User: The target is an odorant binding protein from Phlebotominae.

Target sequence: MKFTSAFFLFAFVTIATAITEEQKKKAQEHMQACSQEIGVSADKVANIRKGDFSNSDEKTQCFVDCFFKKVGFMNGDGAFQEKVAIEKLSQGDTDRRKVEQVVNKCKGEKGAGKCETAYKIYKCSYEARAELL

Starting nanobody sequence: QVQLVESGGGLVQAGGSLRLSCAASGRTSSIDLMGWFRQAPGKERESVAAILWFTGKTHYADSVKGRFTISRDNSKNTVYLQMNSLKPEDTAVYYCAAELRSEVLPIWGTVYWGQGTQVTVSS

Structure prediction before any mutation:
Amino acid sequence: MKFTSAFFLFAFVTIATAITEEQKKKAQEHMQACSQEIGVSADKVANIRKGDFSNSDEKTQCFVDCFFKKVGFMNGDGAFQEKVAIEKLSQGDTDRRKVEQVVNKCKGEKGAGKCETAYKIYKCSYEARAELL
Amino acid sequence: QVQLVESGGGLVQAGGSLRLSCAASGRTSSIDLMGWFRQAPGKERESVAAILWFTGKTHYADSVKGRFTISRDNSKNTVYLQMNSLKPEDTAVYYCAAELRSEVLPIWGTVYWGQGTQVTVSS
């Protein structure tokens, strides 16, 4: 047996991150900016991040639109930017095929306006994780 | 970090039942979903079942629908797989997995794996 197994099993714990640390920091900055711009409470943002879509109001939906615009997933006209989303979400060790499947499933979601459209795309993407796990 | 410990595997005759458990510990408040995978010798690992942690929404592979049920106990940070009407082709190592909340979209969160538990179904 090789020596590499016993002393450095910490590799079992260090799962490669799906996105870069720079991308994570930028995402946190955008979320804070959007919370301030939209005036949505931290609790409502926390709820949609954990998958609680039961009580989302218009401000929560507009927070998603604000965030998607800052990261480039939505443009100013409310159109979803499929290529940008696939490229940014496929950084790091993320499985690009799974990213493409989620984007293809959810890119056609439409709401009554820009905020609800962004919200529905996010909700669809969140729930599709269980199908594609 | 999150640690996952599976239990409940073993040897069972075809038509029998087993219940697998996976207890999560560590930074469990960030878990978005948990699921079960299996890998038979010489085959690729395949998904079996998953549950979205907050809503309890479930998804199953076609090969196990109607026979297997995934459930959770939030107070114990534990997910279960009830396996009924077991067949020899269900023989595999079963792995628990947990995906933590992502900073952007959910499918690129960190995935943690358990060590696996052997399930053997004899004819």

All structures and outcomes here are computed predictions, not assay measurements.

The binder's R101, in CDR3, lies against target R49 and K50 and hydrogen-bonds to the R49 backbone. Is the R101Y mutant worse at binding than the starting baseline?

Reply: Yes, it is predicted to be worse. Y101 cannot be placed reliably, so its contacts offer no explanation, though losing the arginine's hydrogen bond may contribute.

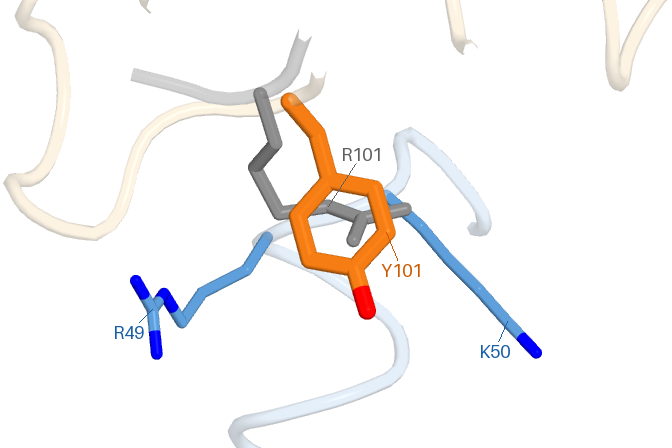
R101Y beside target R49 and K50, with the old side chain gray, the new one orange and target residues blue. Dashes in these pictures mark polar contacts in a single prediction; the text goes by what most predictions agree on, which may be fewer bonds.

User: The binder's F54, in CDR2, rests on target K50 and D52. What consequence does F54G have for binding?

Reply: Predicted binding becomes weaker. G54 only grazes K50, probably because glycine has no side chain to cover the surface the ring occupied.

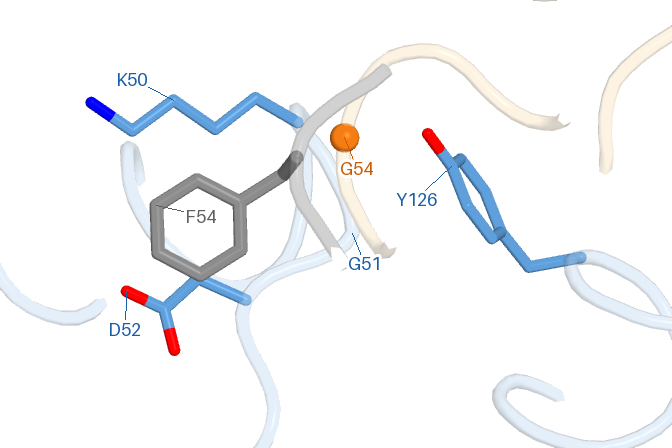
F54G with target K50, G51, D52 and Y126.

User: Would F54N, which replaces that ring on K50 and D52 with a small amide, be preferred over the baseline?

Reply: No, the baseline is expected to bind better. N54 touches target K50 and hydrogen-bonds to its backbone but leaves D52, while the binder's W108 loses target T94. The new bond apparently does not repay the lost packing.

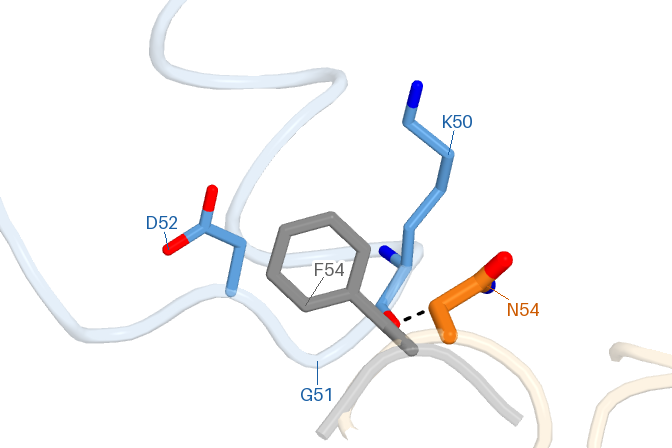
F54N with target K50, G51 and D52.

User: In deciding what to keep, should we expect F54T to bind worse than the baseline, with its ring on K50 and D52?

Reply: Yes, it is predicted to bind worse. T54 also contacts target K50 and bonds to its backbone without reaching D52, and the binder's S102 loses its backbone hydrogen bond to target R49. A short polar side chain again seems a poor substitute for the ring.

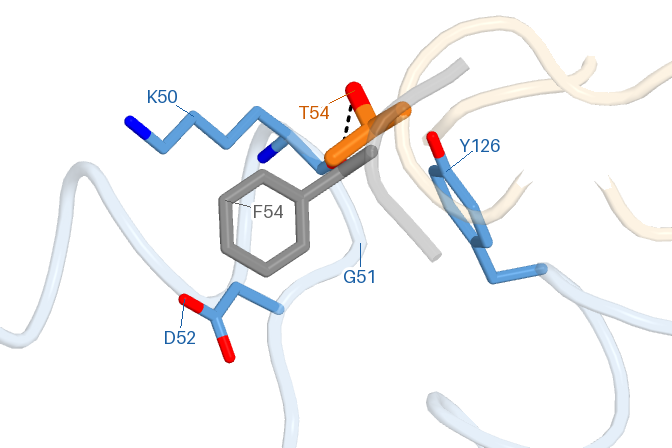
F54T with target K50, G51, D52 and Y126.

User: Is F54P, at the same spot over K50 and D52, an improvement or a regression?

Reply: A predicted regression. The placement of P54 is too uncertain for contacts to explain it. Proline removes the aromatic surface and restricts the backbone, and either could matter.

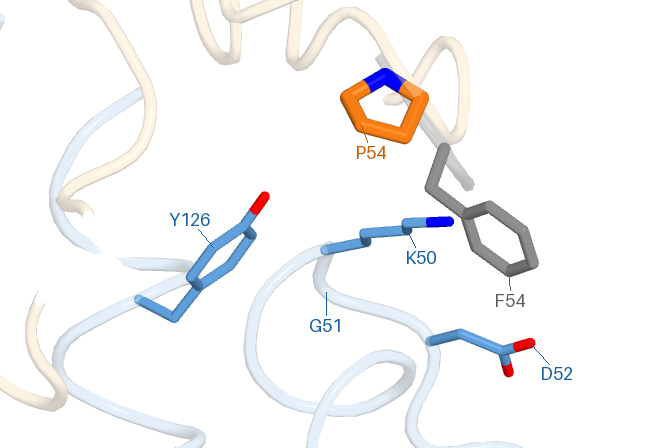
F54P with target K50, G51, D52 and Y126.

User: The binder's P106, in CDR3, only brushes target Y126 and R129. Would the P106L mutant lose grip on the target?

Reply: No, its modelled grip tightens, and P106L enters the baseline. L106 settles among target F68, F73, L89 and Y122. Leucine probably reaches this hydrophobic patch better than compact proline, and may also free the loop to adjust.

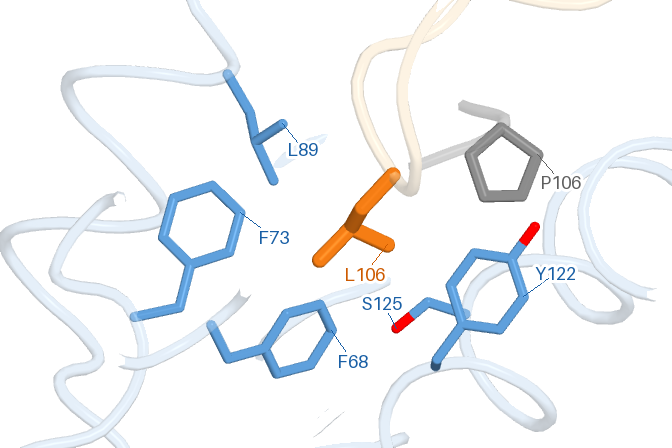
P106L with target F68, F73, L89 and Y122, the old binder overlaid on the new pose.

User: Next door, the binder's I107 now makes only glancing contact with target L89. Is I107P worse at binding than this baseline?

Reply: No, it is predicted to be equivalent, so I107 stays. P107 meets target S125 and makes a backbone hydrogen bond to R129. Meanwhile the binder's L106 gains target F67 but loses F68 and Y122, so gains and losses may cancel.

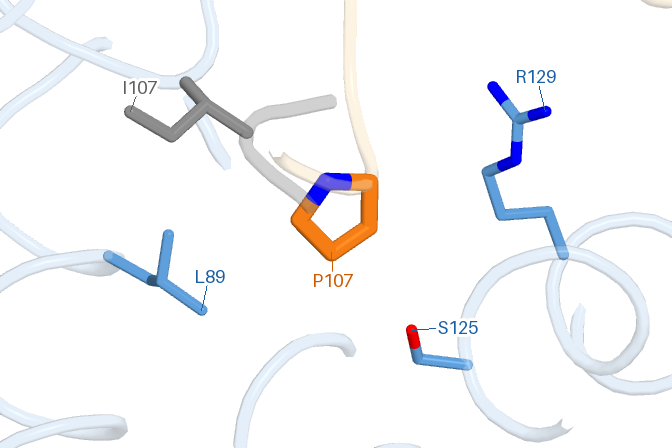
I107P with target L89, S125 and R129.

User: In CDR1, the binder's D32 leans on target Y126, hydrogen-bonds to it and forms a salt bridge with R129. What does D32E do to binding?

Reply: Computed binding weakens. E32 keeps the interactions with Y126 but loses the salt bridge. Since the charge is unchanged, the likely problem is geometry: the longer side chain puts its carboxylate out of position for R129.

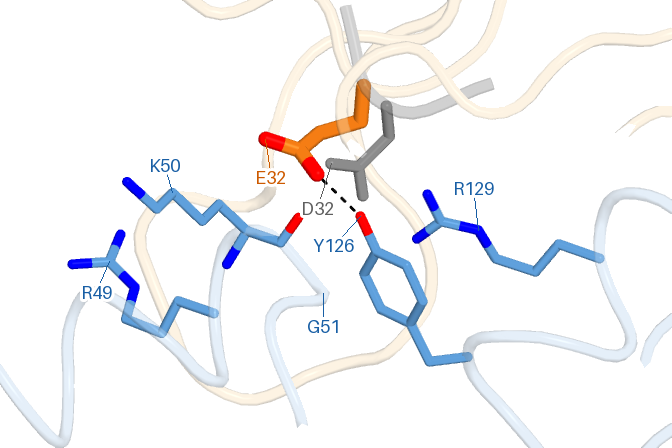
D32E with target R49, K50, Y126 and R129.

User: The binder's W108, in CDR3, sits against target T94, V99, V102 and R129. Would W108F be preferred over the baseline?

Reply: Yes, it is predicted to bind better, and it is carried forward with P106L. F108 keeps those partners and adds target L89 and K98, suggesting that the smaller ring fits more snugly. Its neighbours shift too: the binder's L106 trades target F68 and Y122 for I19 and F67, while the binder's I107 picks up Y122.

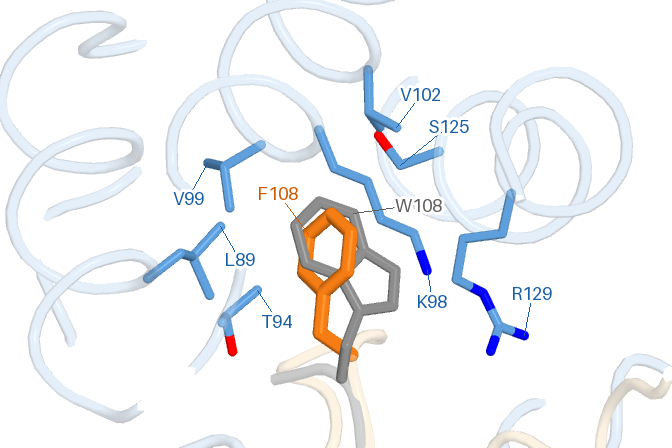
W108F with target L89, T94, K98, V99, V102 and R129.

User: D32F puts a ring in place of the binder's aspartate that bonds to target Y126 and R129. Should this mutant bind worse than the baseline?

Reply: Yes, far worse in the prediction. F32 touches Y126 and R129 but forms neither the hydrogen bond nor the salt bridge. The binder's R101 also loses its packing against target R49 and K50, and its positive charge lies close to that of R49. Together with D32E, this suggests the site needs a precisely placed negative charge.

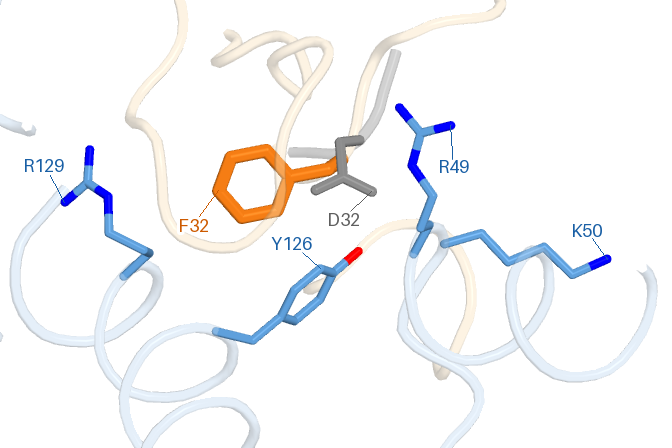
D32F with target R49, K50, Y126 and R129.

User: The binder's L52, in CDR2, contacts target E127 and A130. In terms of binding, is L52K an improvement or a regression?

Reply: A large predicted regression. K52 keeps A130 and hydrogen-bonds to target Y126, but brings a positive charge near target R129. The binder's K57 loses its salt bridge to E127, and its A50 and F54 lose target A130 and D52, respectively. Repulsion and a disturbed CDR2 probably outweigh a new salt bridge between binder E44 and target R97.

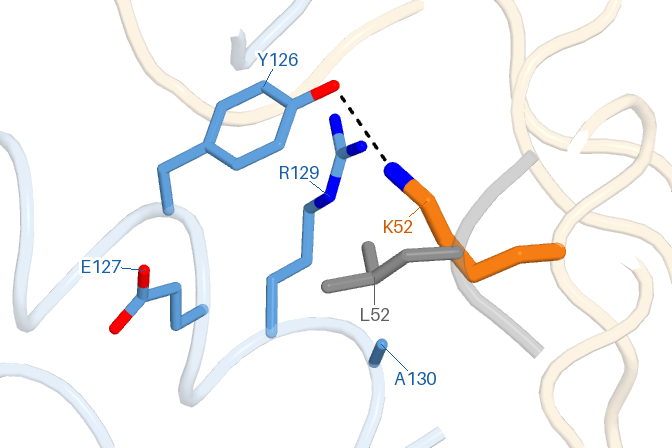
L52K with target Y126, E127, R129 and A130.

User: The binder's F108 nestles among target L89, T94, K98, V99, V102 and R129. If F108V were made, would the binder lose grip?

Reply: Yes, its modelled grip loosens greatly. V108 leaves all those partners and touches only target A18. The binder's I107 loses target Y122 and a backbone hydrogen bond to R129, and its L52 loses target E127. Valine is hydrophobic, but seems too small for a site that either aromatic residue can occupy.

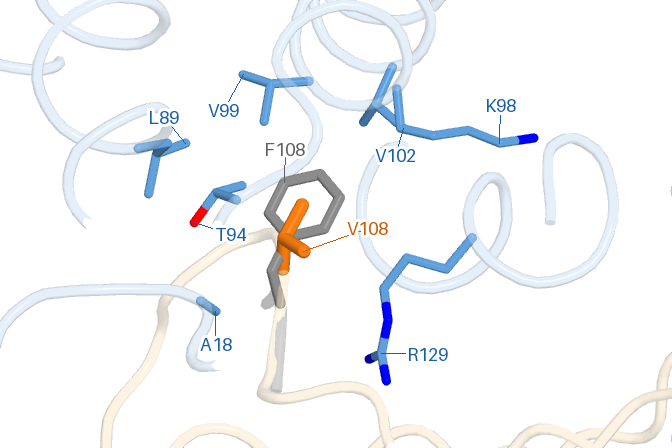
F108V with target A18, L89, T94, K98, V99, V102 and R129.

User: F54Y adds a hydroxyl to the binder's ring on target K50 and D52. Is this mutant worse at binding than the baseline?

Reply: No, predicted binding is about the same, and F54 stays. Y54 preserves the packing and adds a hydrogen bond to D52, with no evident benefit. Of the replacements tried here, only the aromatic one holds level, which points to the ring as the useful feature.

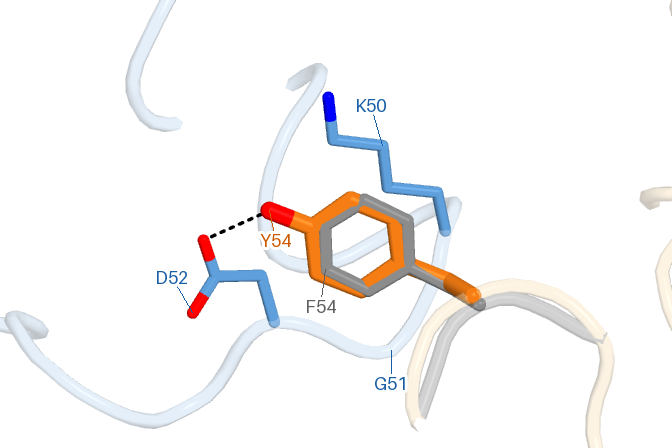
F54Y with target K50, G51 and D52.

User: In the baseline, the binder's L105 in CDR3 touches target I48, R49, F63, F67 and Y122. What consequence does L105Y have?

Reply: Predicted binding becomes much stronger, and L105Y joins the baseline. Y105 occupies a different patch, formed by target V71, F73, K88 and L89, where its broad ring plausibly suits the nonpolar side chains and the lysine's hydrocarbon stem.

The wider rearrangement may contribute as well. Binder S47, V104 and L106 gain target L133, K24 and R49, respectively, while V104 leaves target A27 and Q28, and binder E103 loses a backbone hydrogen bond to R49.

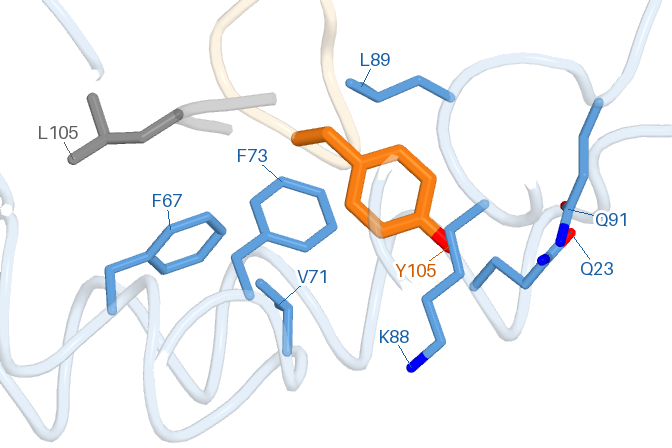
L105Y with target F67, V71, F73, K88 and L89, the old binder overlaid on the new pose.

User: The binder's L106 now lies against target R49, F67 and Y122. Would L106P, restoring the original proline, be preferred?

Reply: No, the baseline is expected to bind better. P106 retains R49 and Y122 but misses F67. The binder's I107 exchanges target L89 and Y122 for S125, and its V104 regains target A27. Leucine's hydrophobic reach still seems useful with the neighbouring changes in place.

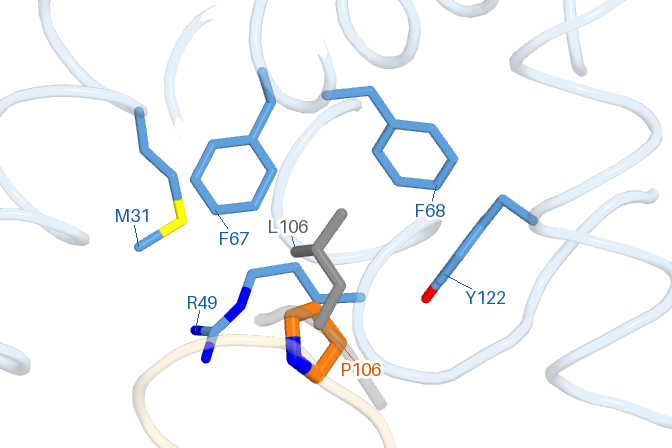
L106P with target M31, R49, F67, F68 and Y122.

User: The binder's S30, in CDR1, has no consistent contact with the target. Should S30D bind worse than the baseline?

Reply: No, it is predicted to perform on par, so S30 stays. D30 finds no lasting partner either, which probably explains why the added charge matters so little.

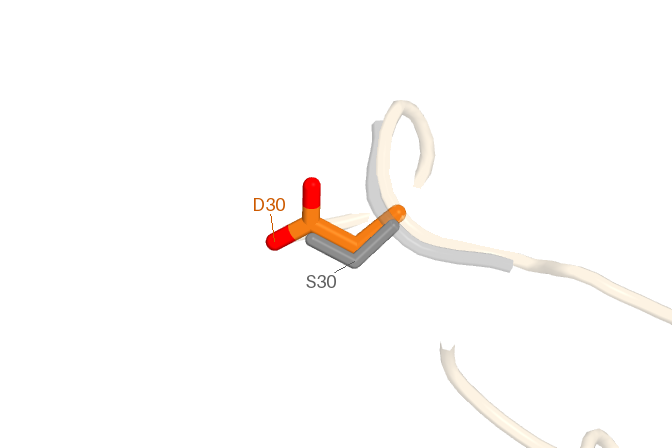
S30D, with no target residue near enough to draw.

User: Which design is best overall?

Reply: The one combining P106L, W108F and L105Y, all in CDR3. It is predicted to bind far better than the starting nanobody, and its interface is modelled with confidence.

Final sequence: QVQLVESGGGLVQAGGSLRLSCAASGRTSSIDLMGWFRQAPGKERESVAAILWFTGKTHYADSVKGRFTISRDNSKNTVYLQMNSLKPEDTAVYYCAAELRSEVYLIFGTVYWGQGTQVTVSS

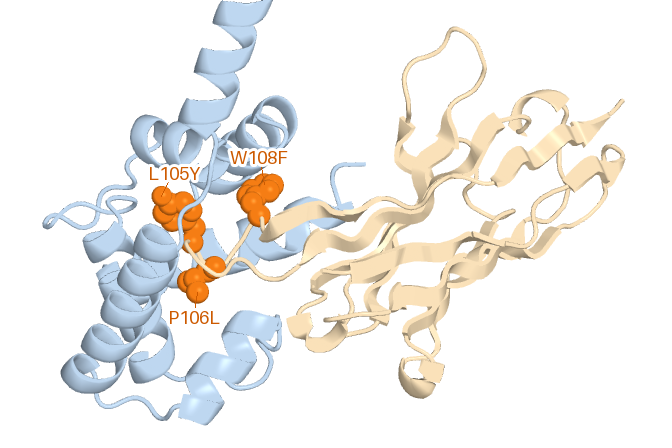
The final complex, with the target pale blue, the binder pale orange and side chains that differ from the start as orange spheres.

User: What does this target want from a binder?

Reply: The predictions favor a CDR3 that fills the target's largely hydrophobic surfaces with well-sized side chains. That means tyrosine at 105 against target V71, F73, K88 and L89, leucine at 106 against R49, F67 and Y122, and phenylalanine at 108 in the site lined by L89, V99 and V102. Fit seems to count for more than bulk, since at 108 tryptophan fares worse than phenylalanine, and valine far worse.

Around that core, they favor keeping the binder's D32 for its bonds to target Y126 and R129, an uncharged L52 against target E127 and A130, an aromatic ring at 54 over target K50 and D52, and the binder's R101 beside target R49.

They disfavor lengthening or removing the acid at 32, a positive charge at 52 near target R129, small residues at 54 or 108, tyrosine at 101 and proline at 106. An extra hydrogen bond at 54 or 107 brings no predicted gain in these mutants, so it is a poor reason to give up good packing.